# Designing a minibinder against a bacterial SCP domain

The target is a bacterial SCP domain-containing protein, and the sequence used here may be a single domain of it.

Target sequence: MIANAPASQPNQPTNTCLTGEEEKLGNLINAYRREKGLPPVTFSQSLTRVAQAHVRDLYENRPNTGECNLHSWSDKGNWTPVCYTPDHKNASGMWLKPKEITNGIYTGYGFEIAYWHSARATADGAFAAWKASSGHNAVMIEDSIWKGMNWGAMGIGIYQNYAVVWFGQPADPLGSATACPR

Its binding site is built around a β-strand whose backbone is available for pairing, with helices and loops on either side. The binder is a miniprotein of 69 residues.

Starting binder sequence: MEIKEIEIYLDMKGNGKGIITIIEIYKDGTKKTIKHIIKISIMPPYLDKNGKYYKNPYKKNKIYIKIKL

Computed backbone of the complex, before any changes:
């Protein structure tokens, strides 16, 4: 293609795929949901792009410094930076991050659970830690204040020390992410 | 290297921080202890009228796993 096309679109979702650890994490969550009598959540292309962008930003640019926690986004990408503080005052803006990151493709709210490990994030480690936390556990199996969410999509990102999962209610119009080629 | 069993403790502190302690127990009775720090975080699904949702979504919890080899 001749590279004189206008700058008509920022990032387009192409070739979004799940690594082995990311696929394992989604499978652990879905196995746990099945154990609780819940339907599996589809591995969303759009939300996986959000999750993978976020874990790379966390590792490369370290927006999670000082008062800013793991939900923070740096000023180094094509997105609005966020210092997310423990009092959740920025939560409503963050629910719309999938729409922002996917350039309007995923228009539903997204909700993130996040994990950092001092050495390396793994699917088993992130899942075990979230399951051990009553609040994070409730997100995965739609318990307590998450009852009735009926997750239609989840996106998974694992990179270096970080793992995140984004959940959303509507199905992803781009459908499922697939395993990355070897 | 002759590991007899592995004990894993996950200690979630109720502020989003946790400690993983791995104890490798060898057949001669010696132990090797490895510690790592983890952090977890969660967004609320809505906020109350004061812009607050939930006072503490992180609950203290301890999980123990023993693996015999």
């Amino acid at each position: 293609m001749i590279a004189n096309a206008p700058a008509s679109q920022p990032n387009q979702p192409t070739n979004t795929c799940l690594t082995g650890e990311e696929e394992k994490l989604g499978n652990l969550i879905n196995a746990y949901r099945r154990e609780k009598g819940l339907p599996p959540v589809t591995f969303s292309q759009s939300l996986t792009r959000v999750a993978q962008a976020h874990v790379r930003d966390l590792y490369e640019n370290r927006p999670n410094t000082g008062e800013c926690n793991l939900h923070s986004w740096s000023d180094k990408g094509n997105w609005t930076p966020v210092c997310y503080t423990p009092d959740h005052k920025n939560a409503s803006g963050m629910w719309l991050k999938p729409k922002e990151i996917t350039n309007g493709i995923y228009t539903g709210y997204g909700f993130e659970i996040a994990y950092w490990h001092s050495a390396r994030a793994t699917a088993d480690g992130a899942f075990a830690a979230w399951k051990a936390s009553s609040g994070h556990n409730a997100v995965m199996i739609e318990d307590s204040i998450w009852k009735g969410m009926n997750w239609g999509a989840m996106g998974i990102g694992i990179y270096q020390n970080y793992a995140v999962v984004w959940f959303g209610q509507p199905a992803d119009p781009l459908g499922s992410a697939t395993a990355c080629p070897r | 290297m002759e590991i007899k069993e592995i004990e894993i403790y996950l200690d979630m502190k109720g502020n989003g921080k946790g400690i993983i302690t791995i104890i490798e127990i060898y057949k001669d009775g010696t132990k090797k202890t490895i510690k790592h720090i983890i952090k977890i975080s969660i967004m609320p699904p809505y906020l109350d009228k004061n812009g607050k949702y939930y006072k503490n979504p992180y609950k203290k919890n301890k999980i123990y796993i023993k693996i015999k080899l």

All structures and binding outcomes described here are computed, not measured.

In the starting model, the binder's third strand, residues 36 to 43, runs antiparallel to target residues E112 to S118 and joins them through backbone hydrogen bonds. The binder loop that follows lies against target H88, W95, I145 and W146, and the binder's fourth strand reaches target A132.

Each mutant is made from the template, meaning the best design so far, and compared with it. All mutations are in the binder. Every target residue named here is numbered 69 or higher, and every binder residue named is numbered lower.

## The paired strand and the loop beyond it

I40L+I42Y changes two isoleucines on the same face of the paired strand. Binder I40 rests against target Y115, W130 and H136. Binder I42 sits among target I113, G135, H136, V139 and W146, with its backbone bonded to H71. The pair of mutations is predicted to disfavor binding. The mutant cannot be placed reliably on the target, so there are no new contacts to inspect. Tyrosine may be too large for the space, and leucine lacks the β-branching that suits a strand, but their effects cannot be separated.

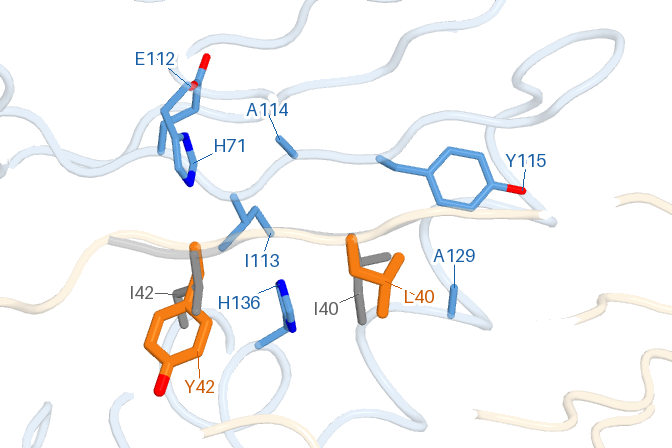
I40L+I42Y, with old side chains in gray, new ones in orange, and target residues including H71, I113, Y115 and H136 in blue. Only one of the repeated predictions is pictured each time, with dashes for its possible hydrogen bonds; the text counts only contacts that most of the models share.

P44S replaces the proline just past the strand, which touches target H88 and A91 and makes a backbone hydrogen bond to W95. The predicted outcome for engagement of the target is essentially no change, and the template stays as it is. Serine keeps H88 and W95, gives up A91 and adds a backbone bond to target Y84. Elsewhere, binder M43 gains a backbone bond to target H71, while binder P57 loses its bond to G135. These exchanges may roughly cancel, and the proline ring appears dispensable.

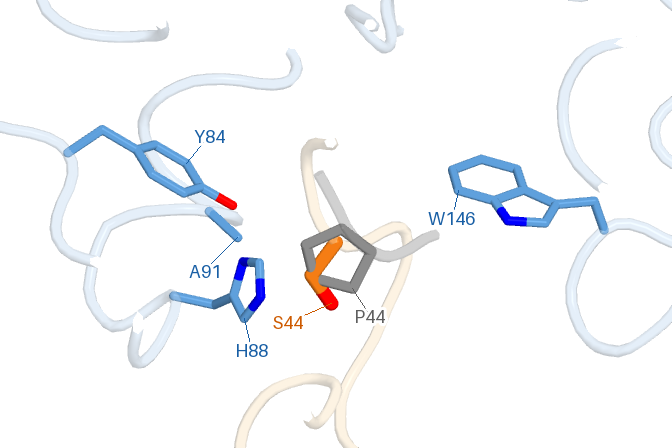
P44S beside target Y84, H88, A91 and W146.

S41L+Y46I alters both strand and loop. Binder S41 hydrogen-bonds to target N69 and H71, lies against L70, and bonds through its backbone to A114 and H136. Binder Y46 only grazes target W95 and I145. Modelled against the target, this mutant shows a large loss in affinity, and no dependable bound arrangement emerges. Leucine cannot replace the hydrogen bonds of the serine hydroxyl, which is a plausible cause, though losing the tyrosine may matter too.

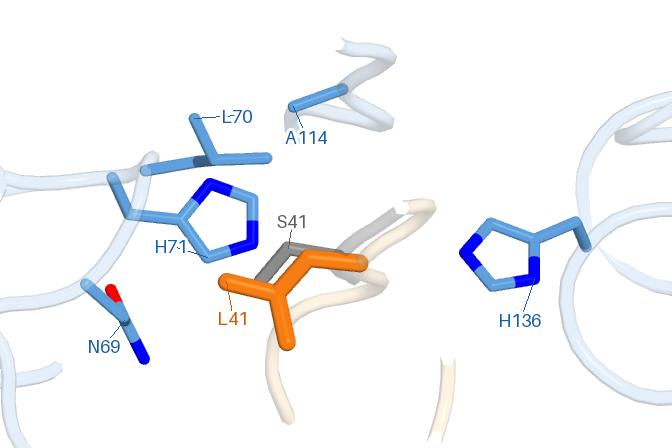
S41L among target N69, L70, H71, A114 and H136.

S41E+N61I changes the same serine together with binder N61, which touches target A132 and hydrogen-bonds to its backbone. The combination is predicted to favor binding and becomes the template. E41 keeps a hydrogen bond to target N69 and lies along N69, L70 and H71, while I61 meets A132 without a hydrogen bond. Neighboring binder M43 trades its backbone bond to E112 for one to H71. A longer polar side chain may suit position 41, or a nonpolar one may suit the target's alanine. Neither mutation can take the credit alone.

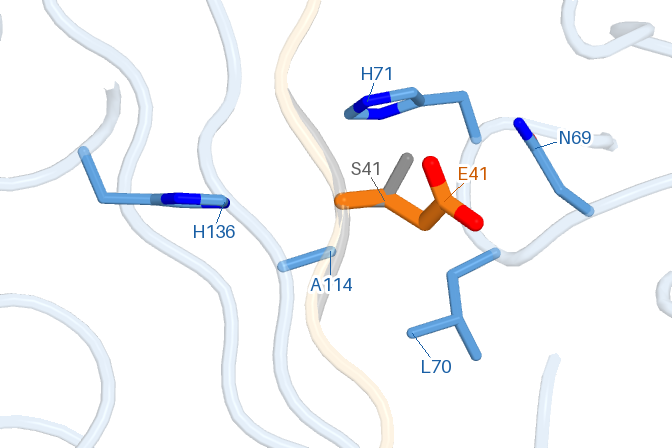
S41E with target N69, L70, H71, A114 and H136.

## The two ends of the paired strand

H36Y changes the residue at the near end of the pairing, where the binder's histidine leans on target H117. The computed outcome for engagement is an improvement, and Y36 is carried forward. Tyrosine keeps H117 and also reaches target A119, while far away binder Y53 picks up target D87. The longer aromatic side chain probably covers more of this edge of the site.

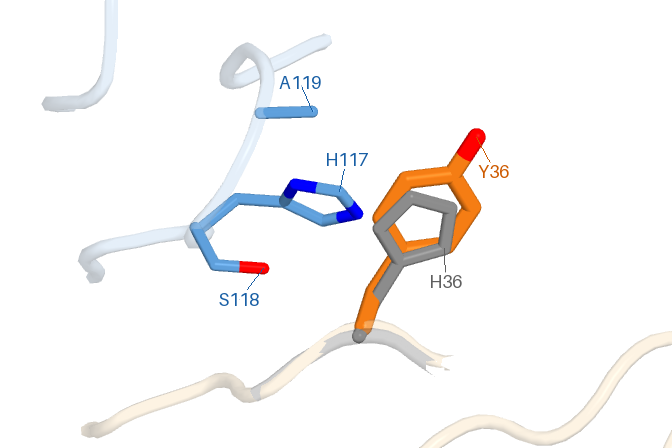
H36Y next to target H117, S118 and A119.

I37S+P44R acts at both ends. Binder I37 lies against target W116 and bonds through its backbone to S118, and binder P44 contacts target H88, A91 and W95. Set against the target, the mutant has a predicted loss in affinity and is dropped. S37 retains the same partners, and R44 leaves A91 but settles against W95 and adds a backbone bond to Y84, so the contacts offer no clear explanation. Serine may bury less of the W116 ring than isoleucine does, or arginine may be costly in a place that accepts proline and serine.

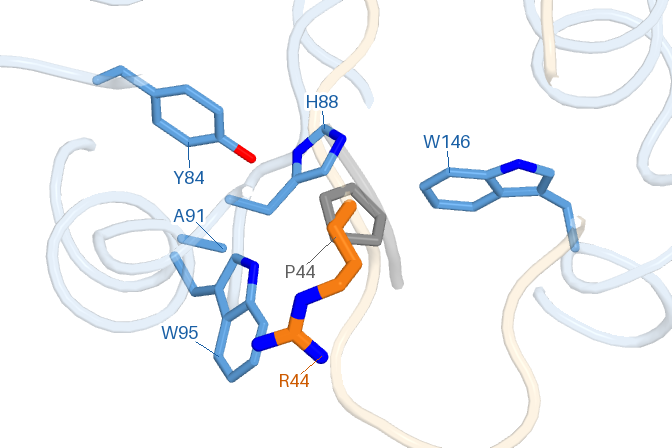
P44R among target Y84, H88, A91, W95 and W146.

M43R+Y54N replaces a methionine that nestles against target H71, M94, F111 and E112, and a loop tyrosine that touches target I145. These mutations are predicted to disfavor binding strongly. The modelling yields no trustworthy complex. Placing a charge beside M94 and F111 may be expensive even with E112 nearby, and asparagine would cover I145 poorly. Either or both could be responsible.

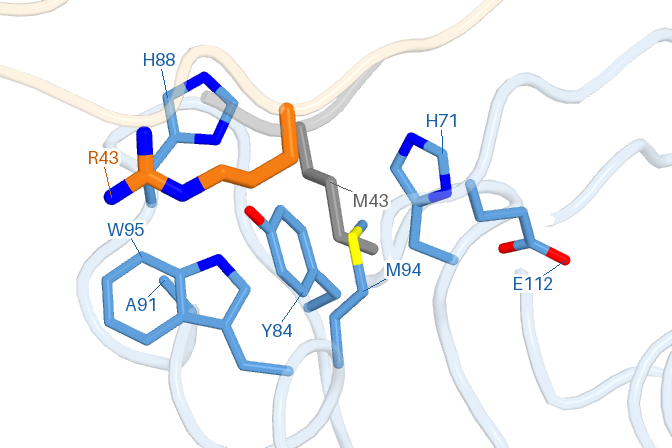
M43R surrounded by target H71, Y84, M94, W95 and E112.

## The target's N69 loop and the surfaces around the pairing

M12F+E41N combines a mutation in the binder's first strand, where M12 has no consistent target contact, with replacement of the glutamate that bonds to target N69. The predicted outcome for engagement is an improvement, and both mutations enter the template. F12 now reaches target A129 on a helix. N41 still lies along N69, L70 and H71, but its hydrogen bond goes to the backbone of L70. The gain comes although binder I42 leaves target I113 and binder P57 loses its bonds to S134 and G135. Added nonpolar contact may help, as may the amide, which can donate a hydrogen bond where a carboxylate cannot.

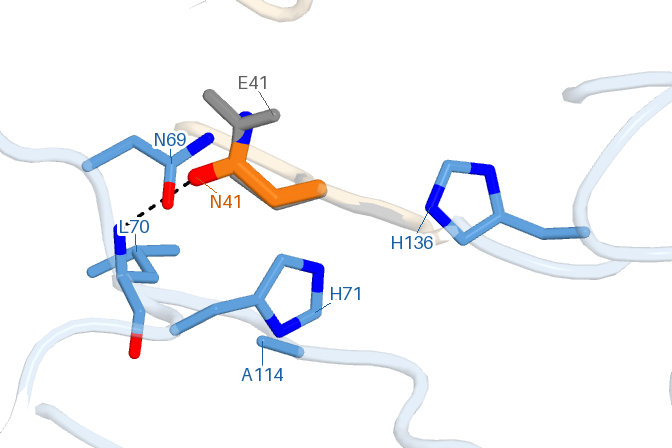
E41N beside target N69, L70, H71, A114 and H136.

K39R+N41E puts glutamate back in place of that asparagine and changes binder K39, which lies on target W116 and pairs with its backbone. Modelled against the target, this mutant loses affinity. R39 has the same contacts as lysine, whereas E41 bonds to N69 again in place of the L70 backbone, and binder M43 loses touch with target Y84. This fits a preference for asparagine at 41, although arginine could share the cost.

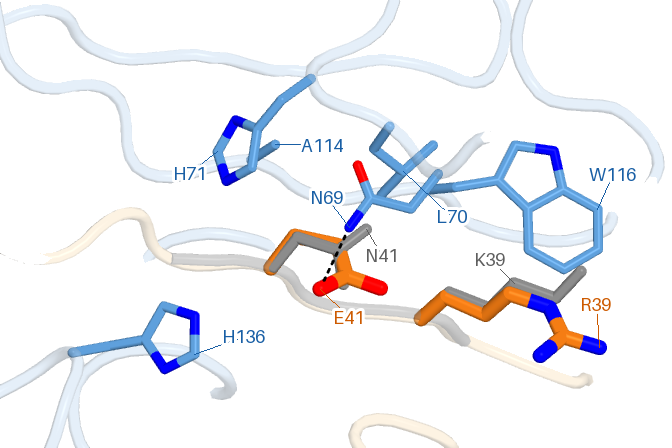
K39R+N41E with target N69, L70, H71 and W116.

Y46N changes only the loop tyrosine that brushes target W95 and I145. This mutation at the rim of the interface is predicted to disfavor binding. Asparagine stays in faint contact with W95 and no longer reaches I145. So small a difference hardly explains the result, and the ring may instead help to shape the binder's own loop.

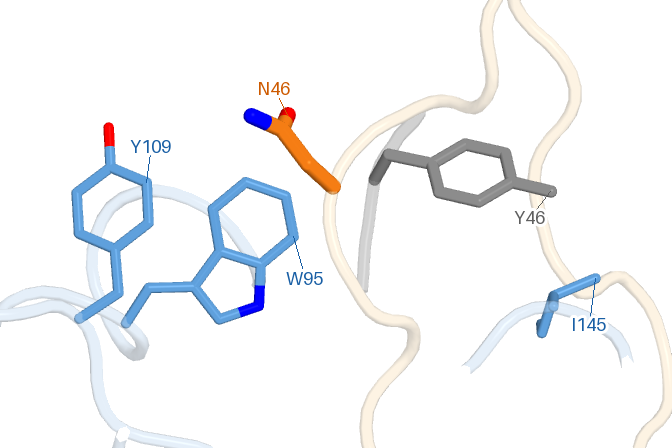
Y46N near target W95, Y109 and I145.

Y36H+K39S restores histidine where tyrosine spans target H117 and A119, and shortens the lysine lying on target W116. The computed outcome for engagement is a large loss. H36 no longer reaches A119, while S39 keeps both the backbone pairing and contact with W116. Undoing the favorable H36Y probably accounts for part of the drop. Its size suggests that serine also costs something, perhaps by covering less of the tryptophan than lysine's long chain does.

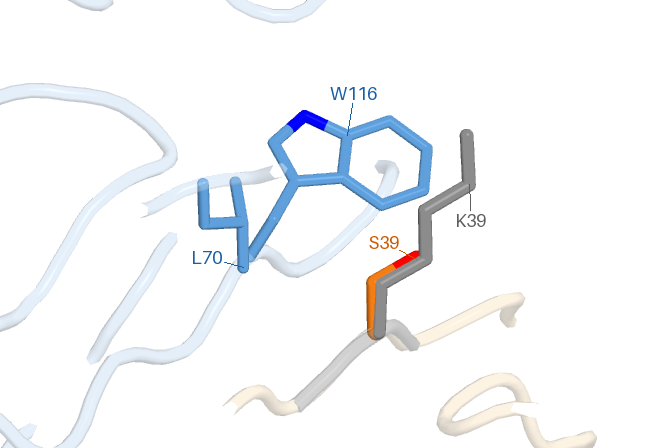
K39S beside target L70 and W116.

## The binder's flanks and the paired strand

I61W enlarges a fourth-strand residue that, in the current template, only skims target A132 and S133. Set against the target, the mutant shows a predicted loss in affinity. Tryptophan makes firmer contact with A132, so lost contact is an unlikely explanation. Its bulk may be awkward to accommodate beside the helix. Touching the target more closely does not always make a better design.

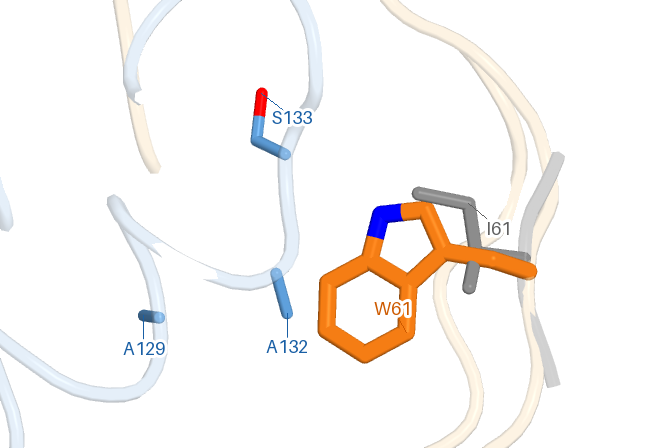
I61W against target A129, A132 and S133.

K13L replaces a binder loop lysine that has no lasting contact with the target. The mutation is predicted to disfavor binding strongly, and the binder's position on the target becomes uncertain. Interface contacts do not explain this. Lysine may support the local fold next to binder F12 in a way that leucine cannot.

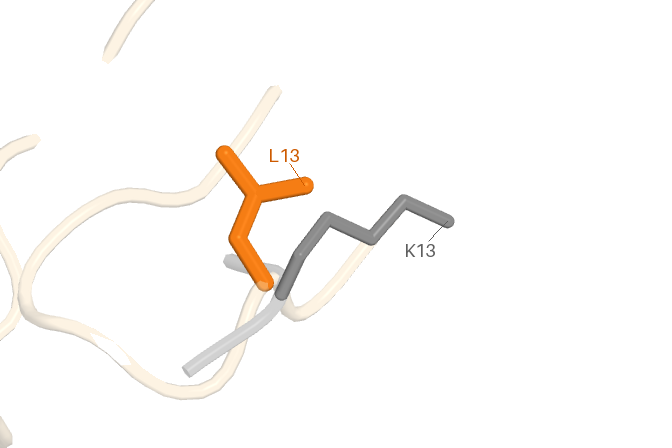
K13L laid onto the template's pose, with no target residue close enough to be drawn.

N41E+K62L exchanges the asparagine bonded to the target's L70 backbone and a fourth-strand lysine with no regular target partner. The predicted outcome for engagement is a large loss. E41 once more bonds to N69, binder M43 again leaves target Y84, and L62 finds no steady contact. The drop exceeds that of K39R+N41E, which hints that K62L carries a cost of its own, possibly from making the binder's surface more hydrophobic.

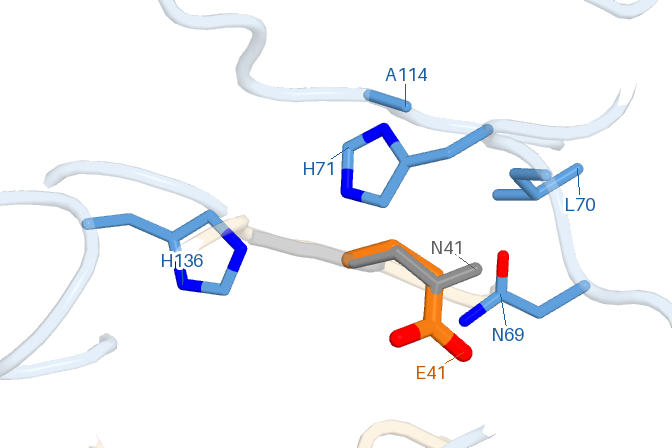
N41E among target N69, L70, H71, A114 and H136.

K39R+Y46N changes the lysine on target W116 and the tyrosine that lightly meets target W95 and I145. Modelled against the target, this mutant loses affinity, so the template is kept. R39 preserves the W116 contacts, and N46 just brushes W95. Since Y46N alone gives a comparable result, arginine does not rescue it, but the effect of K39R by itself remains unknown.

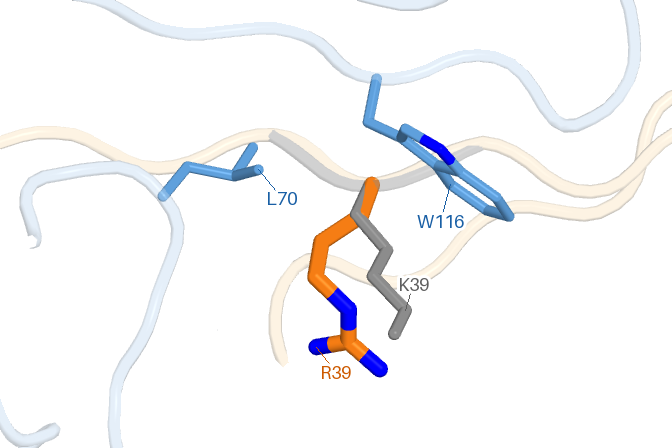
K39R beside target L70 and W116.

## The whole interface

The best design is the template established by M12F+E41N, which differs from the start by M12F+H36Y+S41N+N61I. Its predicted binding is far better than that of the starting design, and its interface is modelled with confidence.

Final binder sequence: MEIKEIEIYLDFKGNGKGIITIIEIYKDGTKKTIKYIIKINIMPPYLDKNGKYYKNPYKKIKIYIKIKL

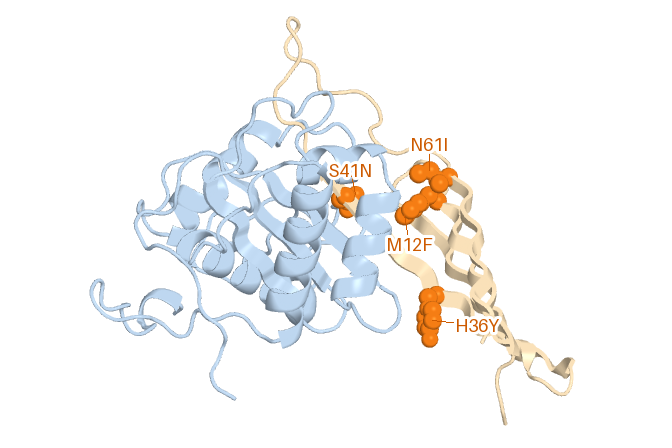
The final complex, with the target in pale blue, the binder in pale orange and the side chains that differ from the start as orange spheres.

The predictions favor a binder whose residues 36 to 43 carry the interface as a strand, pairing with the backbone of target A114, W116 and S118. The clearest side-chain preference is tyrosine over histidine at binder position 36, covering target H117 and A119. At 41 they favor a polar residue able to bond to the target's N69 to H71 loop, with asparagine the apparent best, although this position never changes alone. Paired mutations also support keeping nonpolar I37, I40, I42 and M43, along with lysine at 39 against target W116.

Around the strand, the favored binder has F12 against target A129, isoleucine at 61, and tyrosines at 46 and 54. The evidence for introducing F12 and I61 and for keeping Y54 comes only from pairs. Position 44 accepts proline or serine.

The predictions argue against tryptophan at 61, asparagine at 46 and leucine at 13. With less certainty about the individual mutation, they also argue against a bulky ring at 42, a charge at 43, serine at 37 or 39, and leucine at 41 or 62.